A phenylalanine sits on a loop just beyond a helix of the toxin YoeB from Balneolaceae. Together with a leucine and another phenylalanine on that helix, it forms a hydrophobic patch bordered by polar and charged residues. This is the site addressed by a 91-residue minibinder. All structures and binding effects described here come from computation, and none is a laboratory measurement.

Target sequence: MALNVLWTQSAQTDRIRLYRFWNKKTGDKDYSRTIHQLIEDKLFQTRLFPDCGLETERKDVRYHLIEKQYKLFYSVRNESIIILRLSGTWND

Starting binder: HITLSDAARKVIAKLDEKIGFENPDAREFANVLKGYLSKEEHSKEEDKKLFSQLEVLRKKLKKKYKPTNFDFKVMIAMIDTLEEHILDKLQ

Co-folded model of the target and the binder:
């Protein structure tokens, strides 16, 4: 059985801000669509190996890198993968 | 806390479960990992060699499969998982 993926409100806001940043910077949606697909691919990877993310200082919080720039933070709870934050340098 | 060797063992099991070794690419992937796992401890050079082998495999798979193919997506996710652990270990 594949684990459900749930996005916290904070993580969803992070993702929307990332897409908005690149849409404005590039003037179209092509790159934000690419980032979206990279995130979806990482979620596929996470469902295959929920316990193989890189460790953080916090218990039960792991992350994956996307394009060497973004960290996708998650935990596994109640047979779900909870996406906690998406952090990176897009604010700059 | 999982090690690179732990991740490699999980990948071999998942290759069998999700794809099966009738697929020659899955079998090749598993054989690369079994070669690495023949030792308990590895030098930085051995870890870099594994990374290079995974990149060769990635390129072969990208030439052979459509991006939407399930077996391809599974194997690419496995390569990505292993490479994350290699790079973390090499720091």
């Amino acid at each position: 059985m594949a684990l459900n993926v749930l996005w916290t409100q904070s993580a969803q806001t992070d993702r929307i801000r990332l897409y908005r940043f690149w849409n404005k910077k590039t003037g179209d949606k092509d790159y934000s669509r690419t980032i979206h697909q990279l995130i979806e691919d990482k979620l596929f990877q996470t469902r295959l190996f929920p316990d193989c993310g890189l460790e953080t200082e916090r218990k039960d919080v792991r992350y994956h890198l996307i394009e060497k720039q973004y960290k996708l933070f998650y935990s596994v709870r109640n047979e779900s993968i909870i996406i906690l934050r998406l952090s990176g340098t897009w604010n700059d | 806390h999982i090690t690179l060797s732990d991740a490699a063992r999980k990948v071999i099991a998942k290759l069998d479960e999700k794809i099966g070794f009738e697929n020659p690419d899955a079998r090749e992937f598993a054989n690369v990992l079994k070669g690495y796992l023949s030792k308990e401890e590895h030098s930085k050079e051995e870890d870099k060699k594994l990374f290079s082998q995974l990149e060769v495999l990635r390129k072969k798979l990208k030439k052979k499969y459509k991006p939407t193919n399930f077996d391809f997506k599974v194997m690419i996710a496995m390569i990505d998982t292993l490479e994350e652990h290699i790079l973390d270990k090499l720091q």

The binder's first and fourth helices cover the target's Phe44, Leu48 and Phe49. The fourth continues toward the target's Cys52 and Leu54, while the binder's N-terminal loop meets target Glu55. Each step is made on the running best and compared with it.

Step 1 puts glutamate in place of Lys73 and aspartate in place of Glu84, and computed binding falls sharply. Originally Lys73 lies against target Phe44, while Glu84 forms a salt bridge with target Lys42 and hydrogen bonds to Gln45 and His64. One swap reverses a charge and the other shortens a side chain, but the variant has no reliable pose to show which matters.

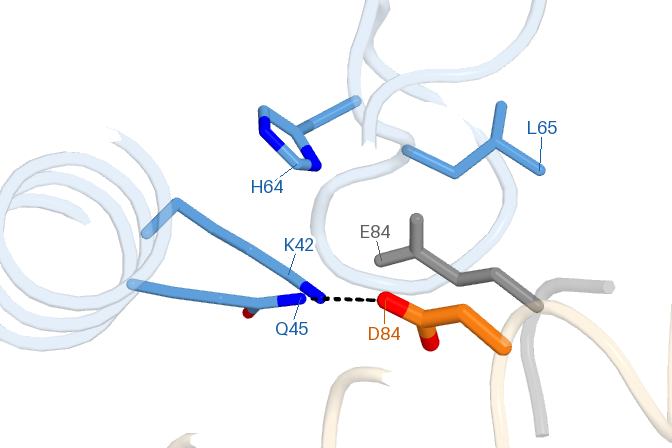
Aspartate in place of Glu84 near target Lys42, Gln45, His64 and Leu65, with the old side chain gray, the new one orange and target residues blue. Each close-up shows one of several predicted models, with close polar atoms joined by dashes; the discussion ignores those that don't recur across predictions.

With isoleucine in place of Lys10 and phenylalanine in place of Lys73, step 2 is expected to give a much weaker binder. Again no dependable complex emerges. Isoleucine cannot replace Lys10's salt bridge to target Asp51, and an aromatic ring beside target Phe44 does not rescue the pair. Both swaps remove positive charge, a possible cause.

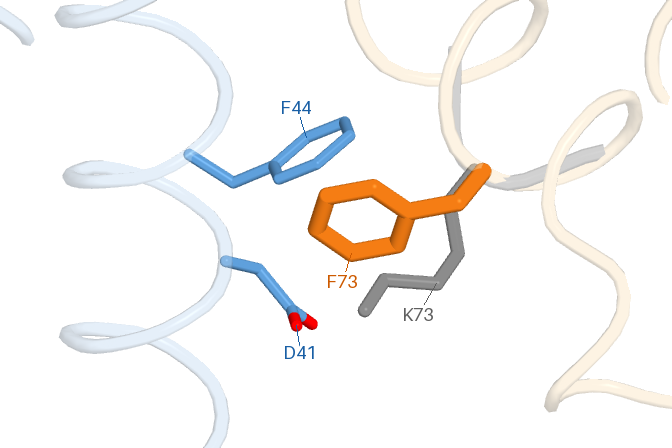
Phenylalanine in place of Lys73, overlaid on the earlier pose beside target Asp41 and Phe44.

Step 3 tries tryptophan in place of Met78 and glutamine in place of Asp88. The predicted effect is strongly negative. Met78 rests on target Phe49 and Asp88 on Leu54, but the variant cannot be placed with confidence. A rigid indole may not fit where flexible methionine does.

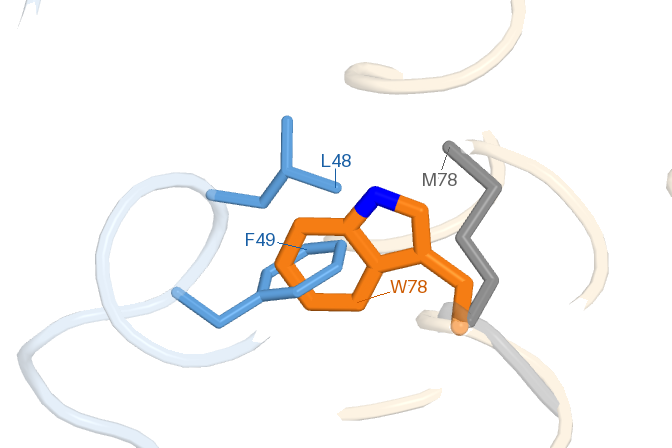
Tryptophan in place of Met78, overlaid on the earlier pose beside target Leu48 and Phe49.

Step 4, tyrosine in place of Phe70 and glutamate in place of Asp88, leaves computed binding about level. Tyrosine settles against target Phe44, which Phe70 only grazes, and glutamate keeps the contact with Leu54. Binder Lys18 loses touch with target Leu48. The starting design remains the running best.

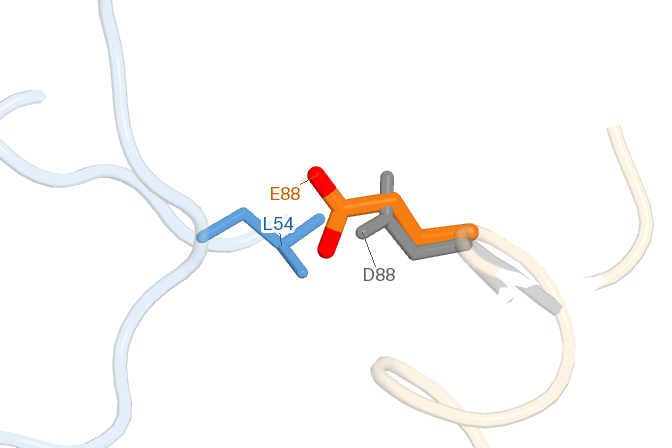
Glutamate in place of Asp88 beside target Leu54.

In step 5, arginine in place of His85 and tyrosine in place of Asp88 are predicted to improve binding. His85 makes a hydrogen bond to the backbone of target Cys52. Arginine keeps it, adds another to the Gly53 backbone and forms a salt bridge with Glu55, as suits a long side chain rich in hydrogen-bond donors. Tyrosine offers target Leu54 a ring instead of a charge. Some contacts lapse, including the hydrogen bond from binder Glu84 to target Gln45. The credit belongs to the pair, and both swaps enter the running best.

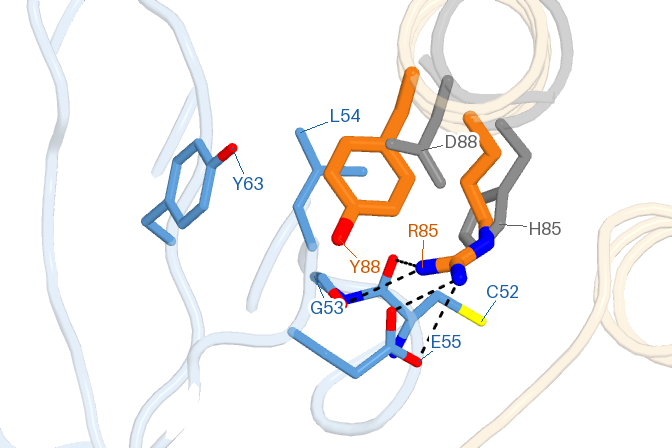
Arginine in place of His85 and tyrosine in place of Asp88, with target Cys52, Gly53, Leu54, Glu55 and Tyr63.

Step 6 brings methionine in place of Phe70 and tryptophan in place of Tyr88, with little predicted effect. Methionine takes over the contact that Phe70 now makes with target Phe44, and tryptophan covers Leu54 while also reaching Glu55. Both positions seem to allow some variety, but neither swap is kept.

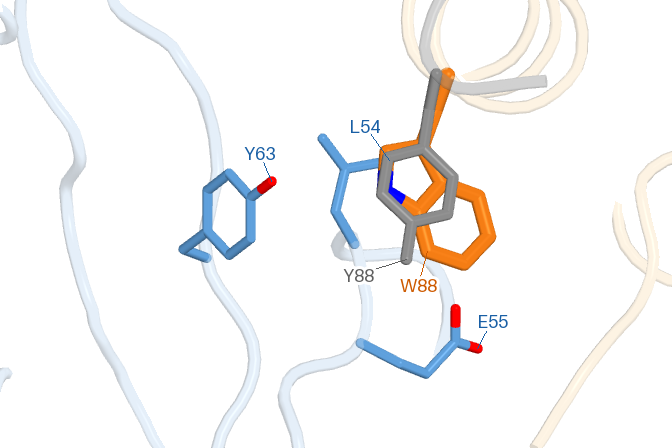
Tryptophan in place of Tyr88 near target Leu54, Glu55 and Tyr63.

Computed binding goes up in step 7, with phenylalanine in place of Met75 and aspartate in place of Leu87. Neither position touches the target consistently, before or after, so direct contacts do not explain the gain. Binder Lys18 returns to target Leu48, perhaps through a small change in how the helices sit. This design becomes the running best.

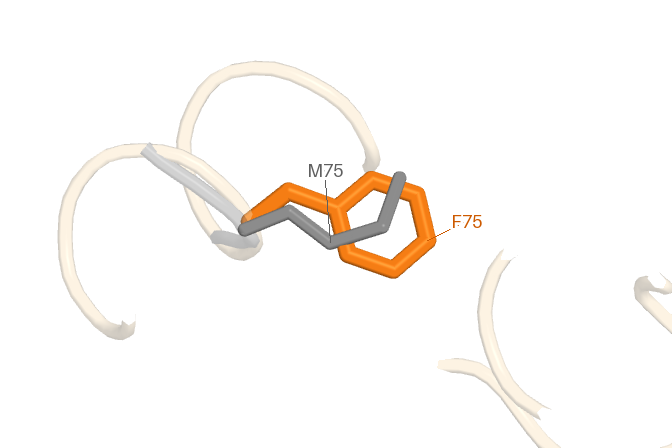
Phenylalanine in place of Met75, with no target residue near enough to draw.

Step 8 places tryptophan at Phe70's position and glutamine in place of Ala77, and is predicted to impair binding severely. Tryptophan still meets target Phe44, and glutamine adds Leu48 to alanine's contacts with Phe44 and Gln45. However, binder Lys73 comes off target Phe44, and binder Val74 off Leu48. The larger side chains may be wedging the helix away from the patch.

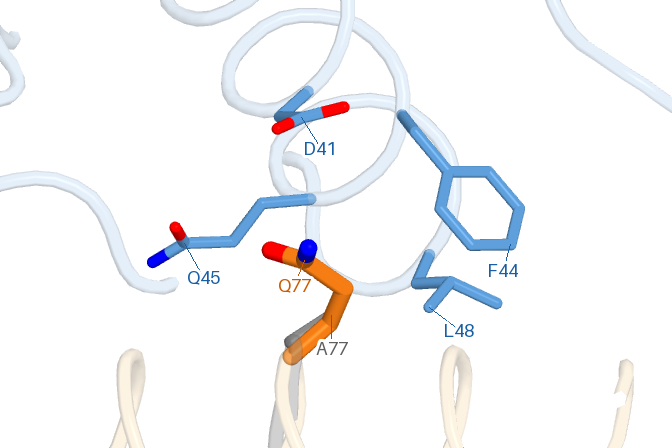
Glutamine in place of Ala77 among target Asp41, Phe44, Gln45 and Leu48.

Step 9, arginine in place of Lys18 and isoleucine in place of Tyr88, is expected to yield a weaker binder. The new residues keep their respective target partners, Leu48 and Leu54. Binder Glu84 shifts from target Leu54 and Leu65 toward Lys42 and Gln45. Isoleucine may cover Leu54 less well than a ring, though the contacts do not settle this.

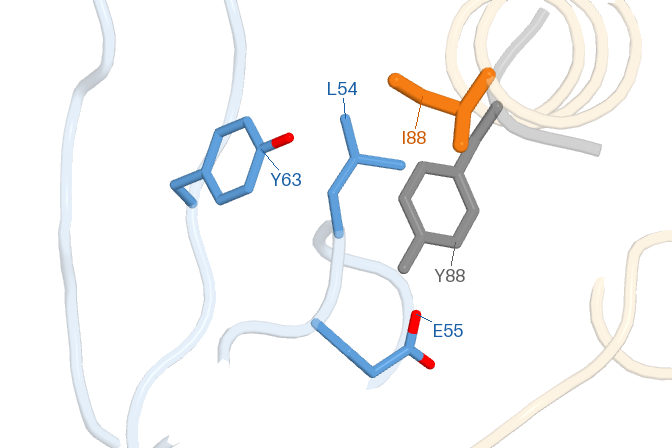
Isoleucine in place of Tyr88 near target Leu54, Glu55 and Tyr63.

For tyrosine in place of Lys73 and methionine in place of Tyr88, step 10, the predicted effect is strongly negative. Tyrosine stays on target Phe44, but methionine leaves Leu54 for Leu65. Binder Val74 loses target Leu48, and binder Arg85 comes close to target Arg62, where like charges may repel. Once more a large predicted loss accompanies removal of the positive charge at 73.

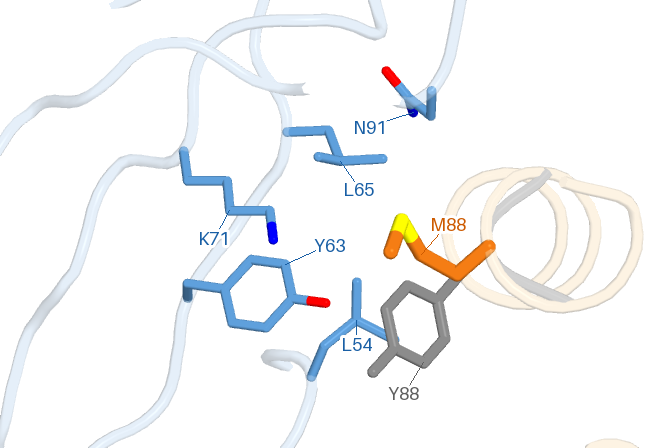
Methionine in place of Tyr88 near target Leu54, Tyr63 and Leu65, with the old binder overlaid on the new pose.

Step 11 puts leucine in place of both Asp80 and Glu84, and computed binding drops steeply. Asp80 only brushes target Gln45, but Glu84 lies against Leu54 and His64 and hydrogen bonds to His64 and the Leu65 backbone. The variant has no trustworthy pose. Leucine's side chain cannot make those bonds, which plausibly contributes.

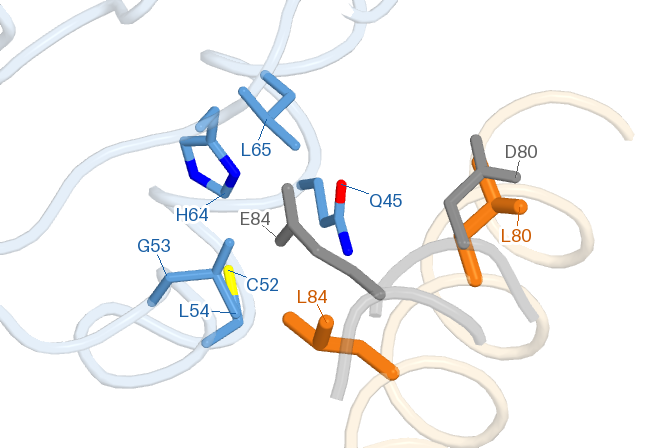
Leucines in place of Asp80 and Glu84, with target Gln45, Leu54, His64 and Leu65.

Valine in place of Ile2 and threonine in place of Val74 make little difference to computed binding in step 12. Valine moves from target Cys52 to Asp51 and keeps the backbone hydrogen bond to Glu55. Threonine, more polar than Val74, only skims target Phe44 and Leu48, while binder Lys10 gains a contact with Phe49. The running best stands.

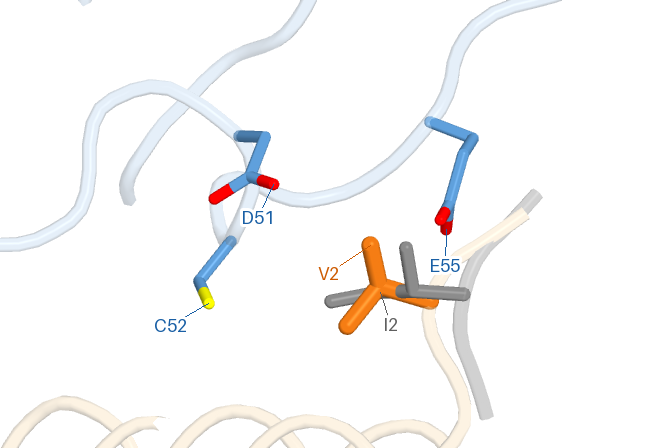
Valine in place of Ile2 beside target Asp51, Cys52 and Glu55.

Step 13, glutamine in place of both Val11 and Glu84, is expected to make a far weaker binder. Gln11 still touches target Phe49, but brings a polar amide to a hydrophobic spot, and binder Thr81 loses that same ring. Gln84 keeps the hydrogen bonds to target His64 and Leu65, though it gives up the charge and the packing against His64. Either swap could be responsible.

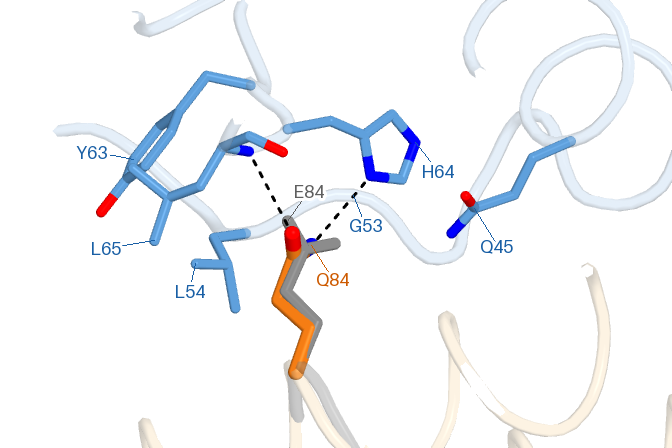
Glutamine in place of Glu84 near target Gln45, Leu54, His64 and Leu65.

Computed binding goes down in step 14, with histidine in place of Ile2 and tyrosine in place of Arg85. Histidine trades contacts with target Cys52 and Glu55 for a hydrogen bond to the Asp51 backbone. Tyrosine packs against target Cys52 and bonds to its backbone, but lacks arginine's links to Gly53 and Glu55, a likely cost.

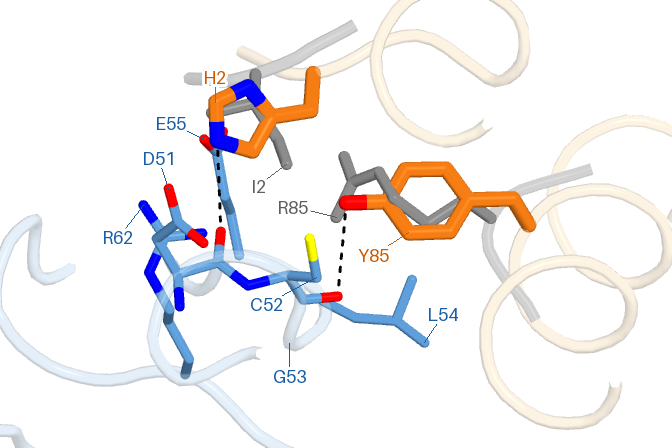
Tyrosine in place of Arg85 and histidine in place of Ile2, along the target loop from Asp51 to Glu55.

Step 15 has leucine in place of Ile2 and arginine in place of Lys73, and the predicted effect is roughly neutral. Leucine preserves the contacts with target Cys52 and Glu55, and arginine stays against Phe44. Neither is kept, but the contrast with glutamate, phenylalanine and tyrosine at 73 suggests that positive charge matters there.

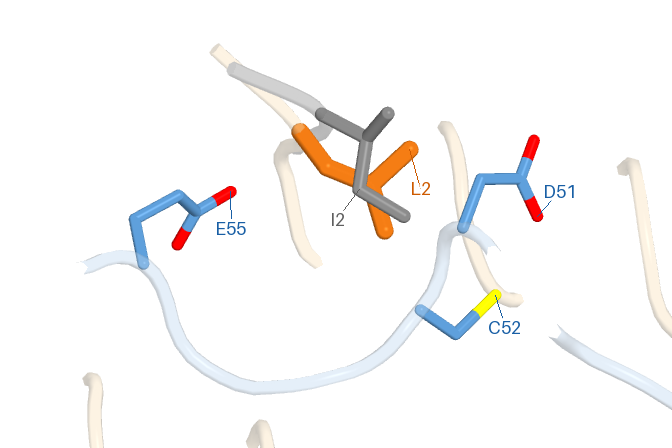
Leucine in place of Ile2 beside target Asp51, Cys52 and Glu55.

In step 16, leucine in place of Glu84 and histidine in place of Arg85 are predicted to impair binding greatly. Leucine touches target Leu54, His64 and Leu65 without making glutamate's hydrogen bonds. Histidine retains only the bond to the target's Cys52 backbone. Nonpolar contact apparently cannot substitute for this polar network.

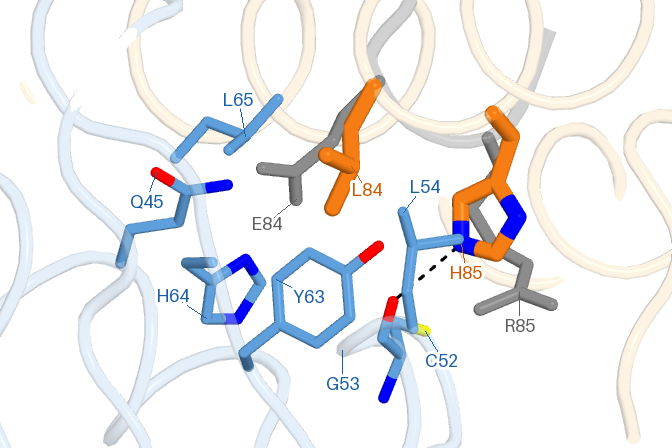
Leucine in place of Glu84 and histidine in place of Arg85, near target Cys52, Gly53, Leu54, His64 and Leu65.

Step 17 uses isoleucine in place of Val74 and aspartate in place of Glu84, and computed binding holds about steady. Isoleucine keeps target Phe44 and Leu48. Aspartate gives up target Leu54, His64 and Leu65 for a salt bridge with Lys42 and a hydrogen bond to Gln45. An acid at 84 thus seems able to use either set of partners. This casts suspicion on the charge reversal in step 1, although the background there differs. Neither swap is kept.

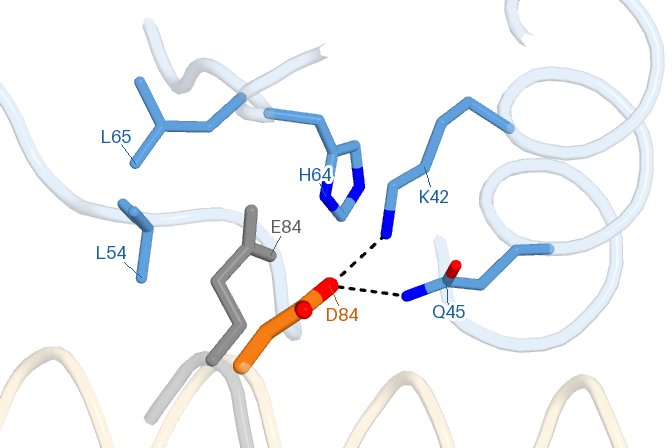
Aspartate in place of Glu84 among target Lys42, Gln45, Leu54, His64 and Leu65.

With histidine in place of Arg85 and glutamate in place of Asp87, step 18 has a negative predicted effect. Glutamate gains a salt bridge to target Lys68, but histidine again loses Gly53 and Glu55, and binder Ile2 loses its backbone bond to target Glu55. The new bridge apparently does not make up for these losses.

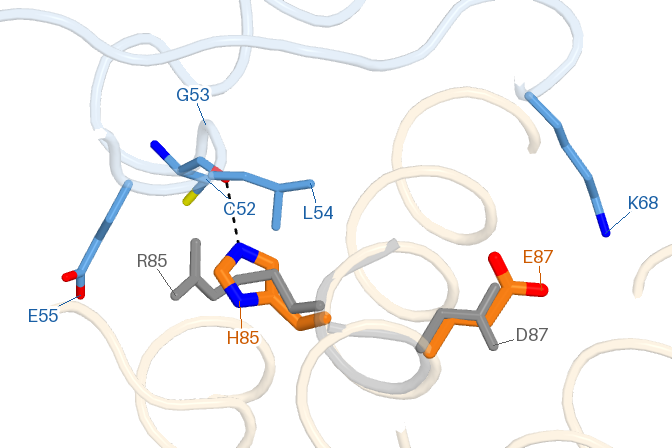
Histidine in place of Arg85 and glutamate in place of Asp87, with target Cys52, Gly53, Glu55 and Lys68.

The best design overall comes from step 7 and carries Phe75, Arg85, Asp87 and Tyr88. Its interface is modelled with confidence, and it is expected to be a much stronger binder than the starting design.

Final binder: HITLSDAARKVIAKLDEKIGFENPDAREFANVLKGYLSKEEHSKEEDKKLFSQLEVLRKKLKKKYKPTNFDFKVFIAMIDTLEERIDYKLQ

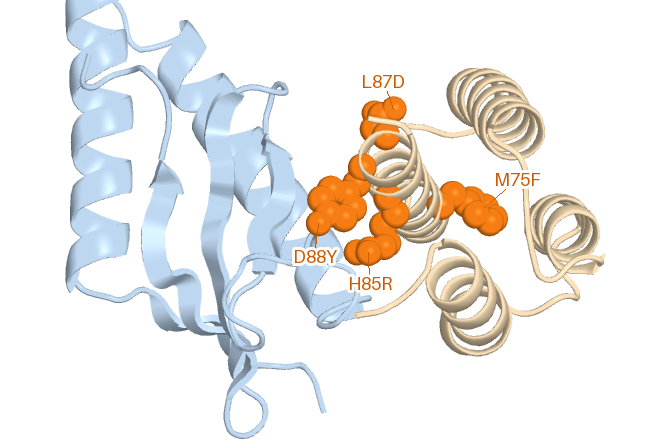
The whole final complex, with the target pale blue, the binder pale orange and side chains that differ from the start as orange spheres.

Because the swaps come in pairs, what this target wants from each position is an inference. Over its Phe44, Leu48 and Phe49, the predictions favor a close-fitting, mostly nonpolar surface from binder Val11, Val74, Ala77 and Met78, with some freedom at 70 and 74. They favor lysine or arginine at 73, and the best design retains Lys10 against target Asp51.

Along the target's loop and strand, the predictions favor an acid at binder position 84, arginine at 85 to engage target Cys52, Gly53 and Glu55, a large aromatic at 88 over Leu54, and an aliphatic residue at 2. Phe75 and Asp87 help as a pair in the models, without steady target contact. The changes to avoid are those that accompany predicted losses: extra bulk at 77 or 78, a polar residue at 11, removal of the charge at 10, 73, 84 or 85, and isoleucine or methionine in place of Tyr88.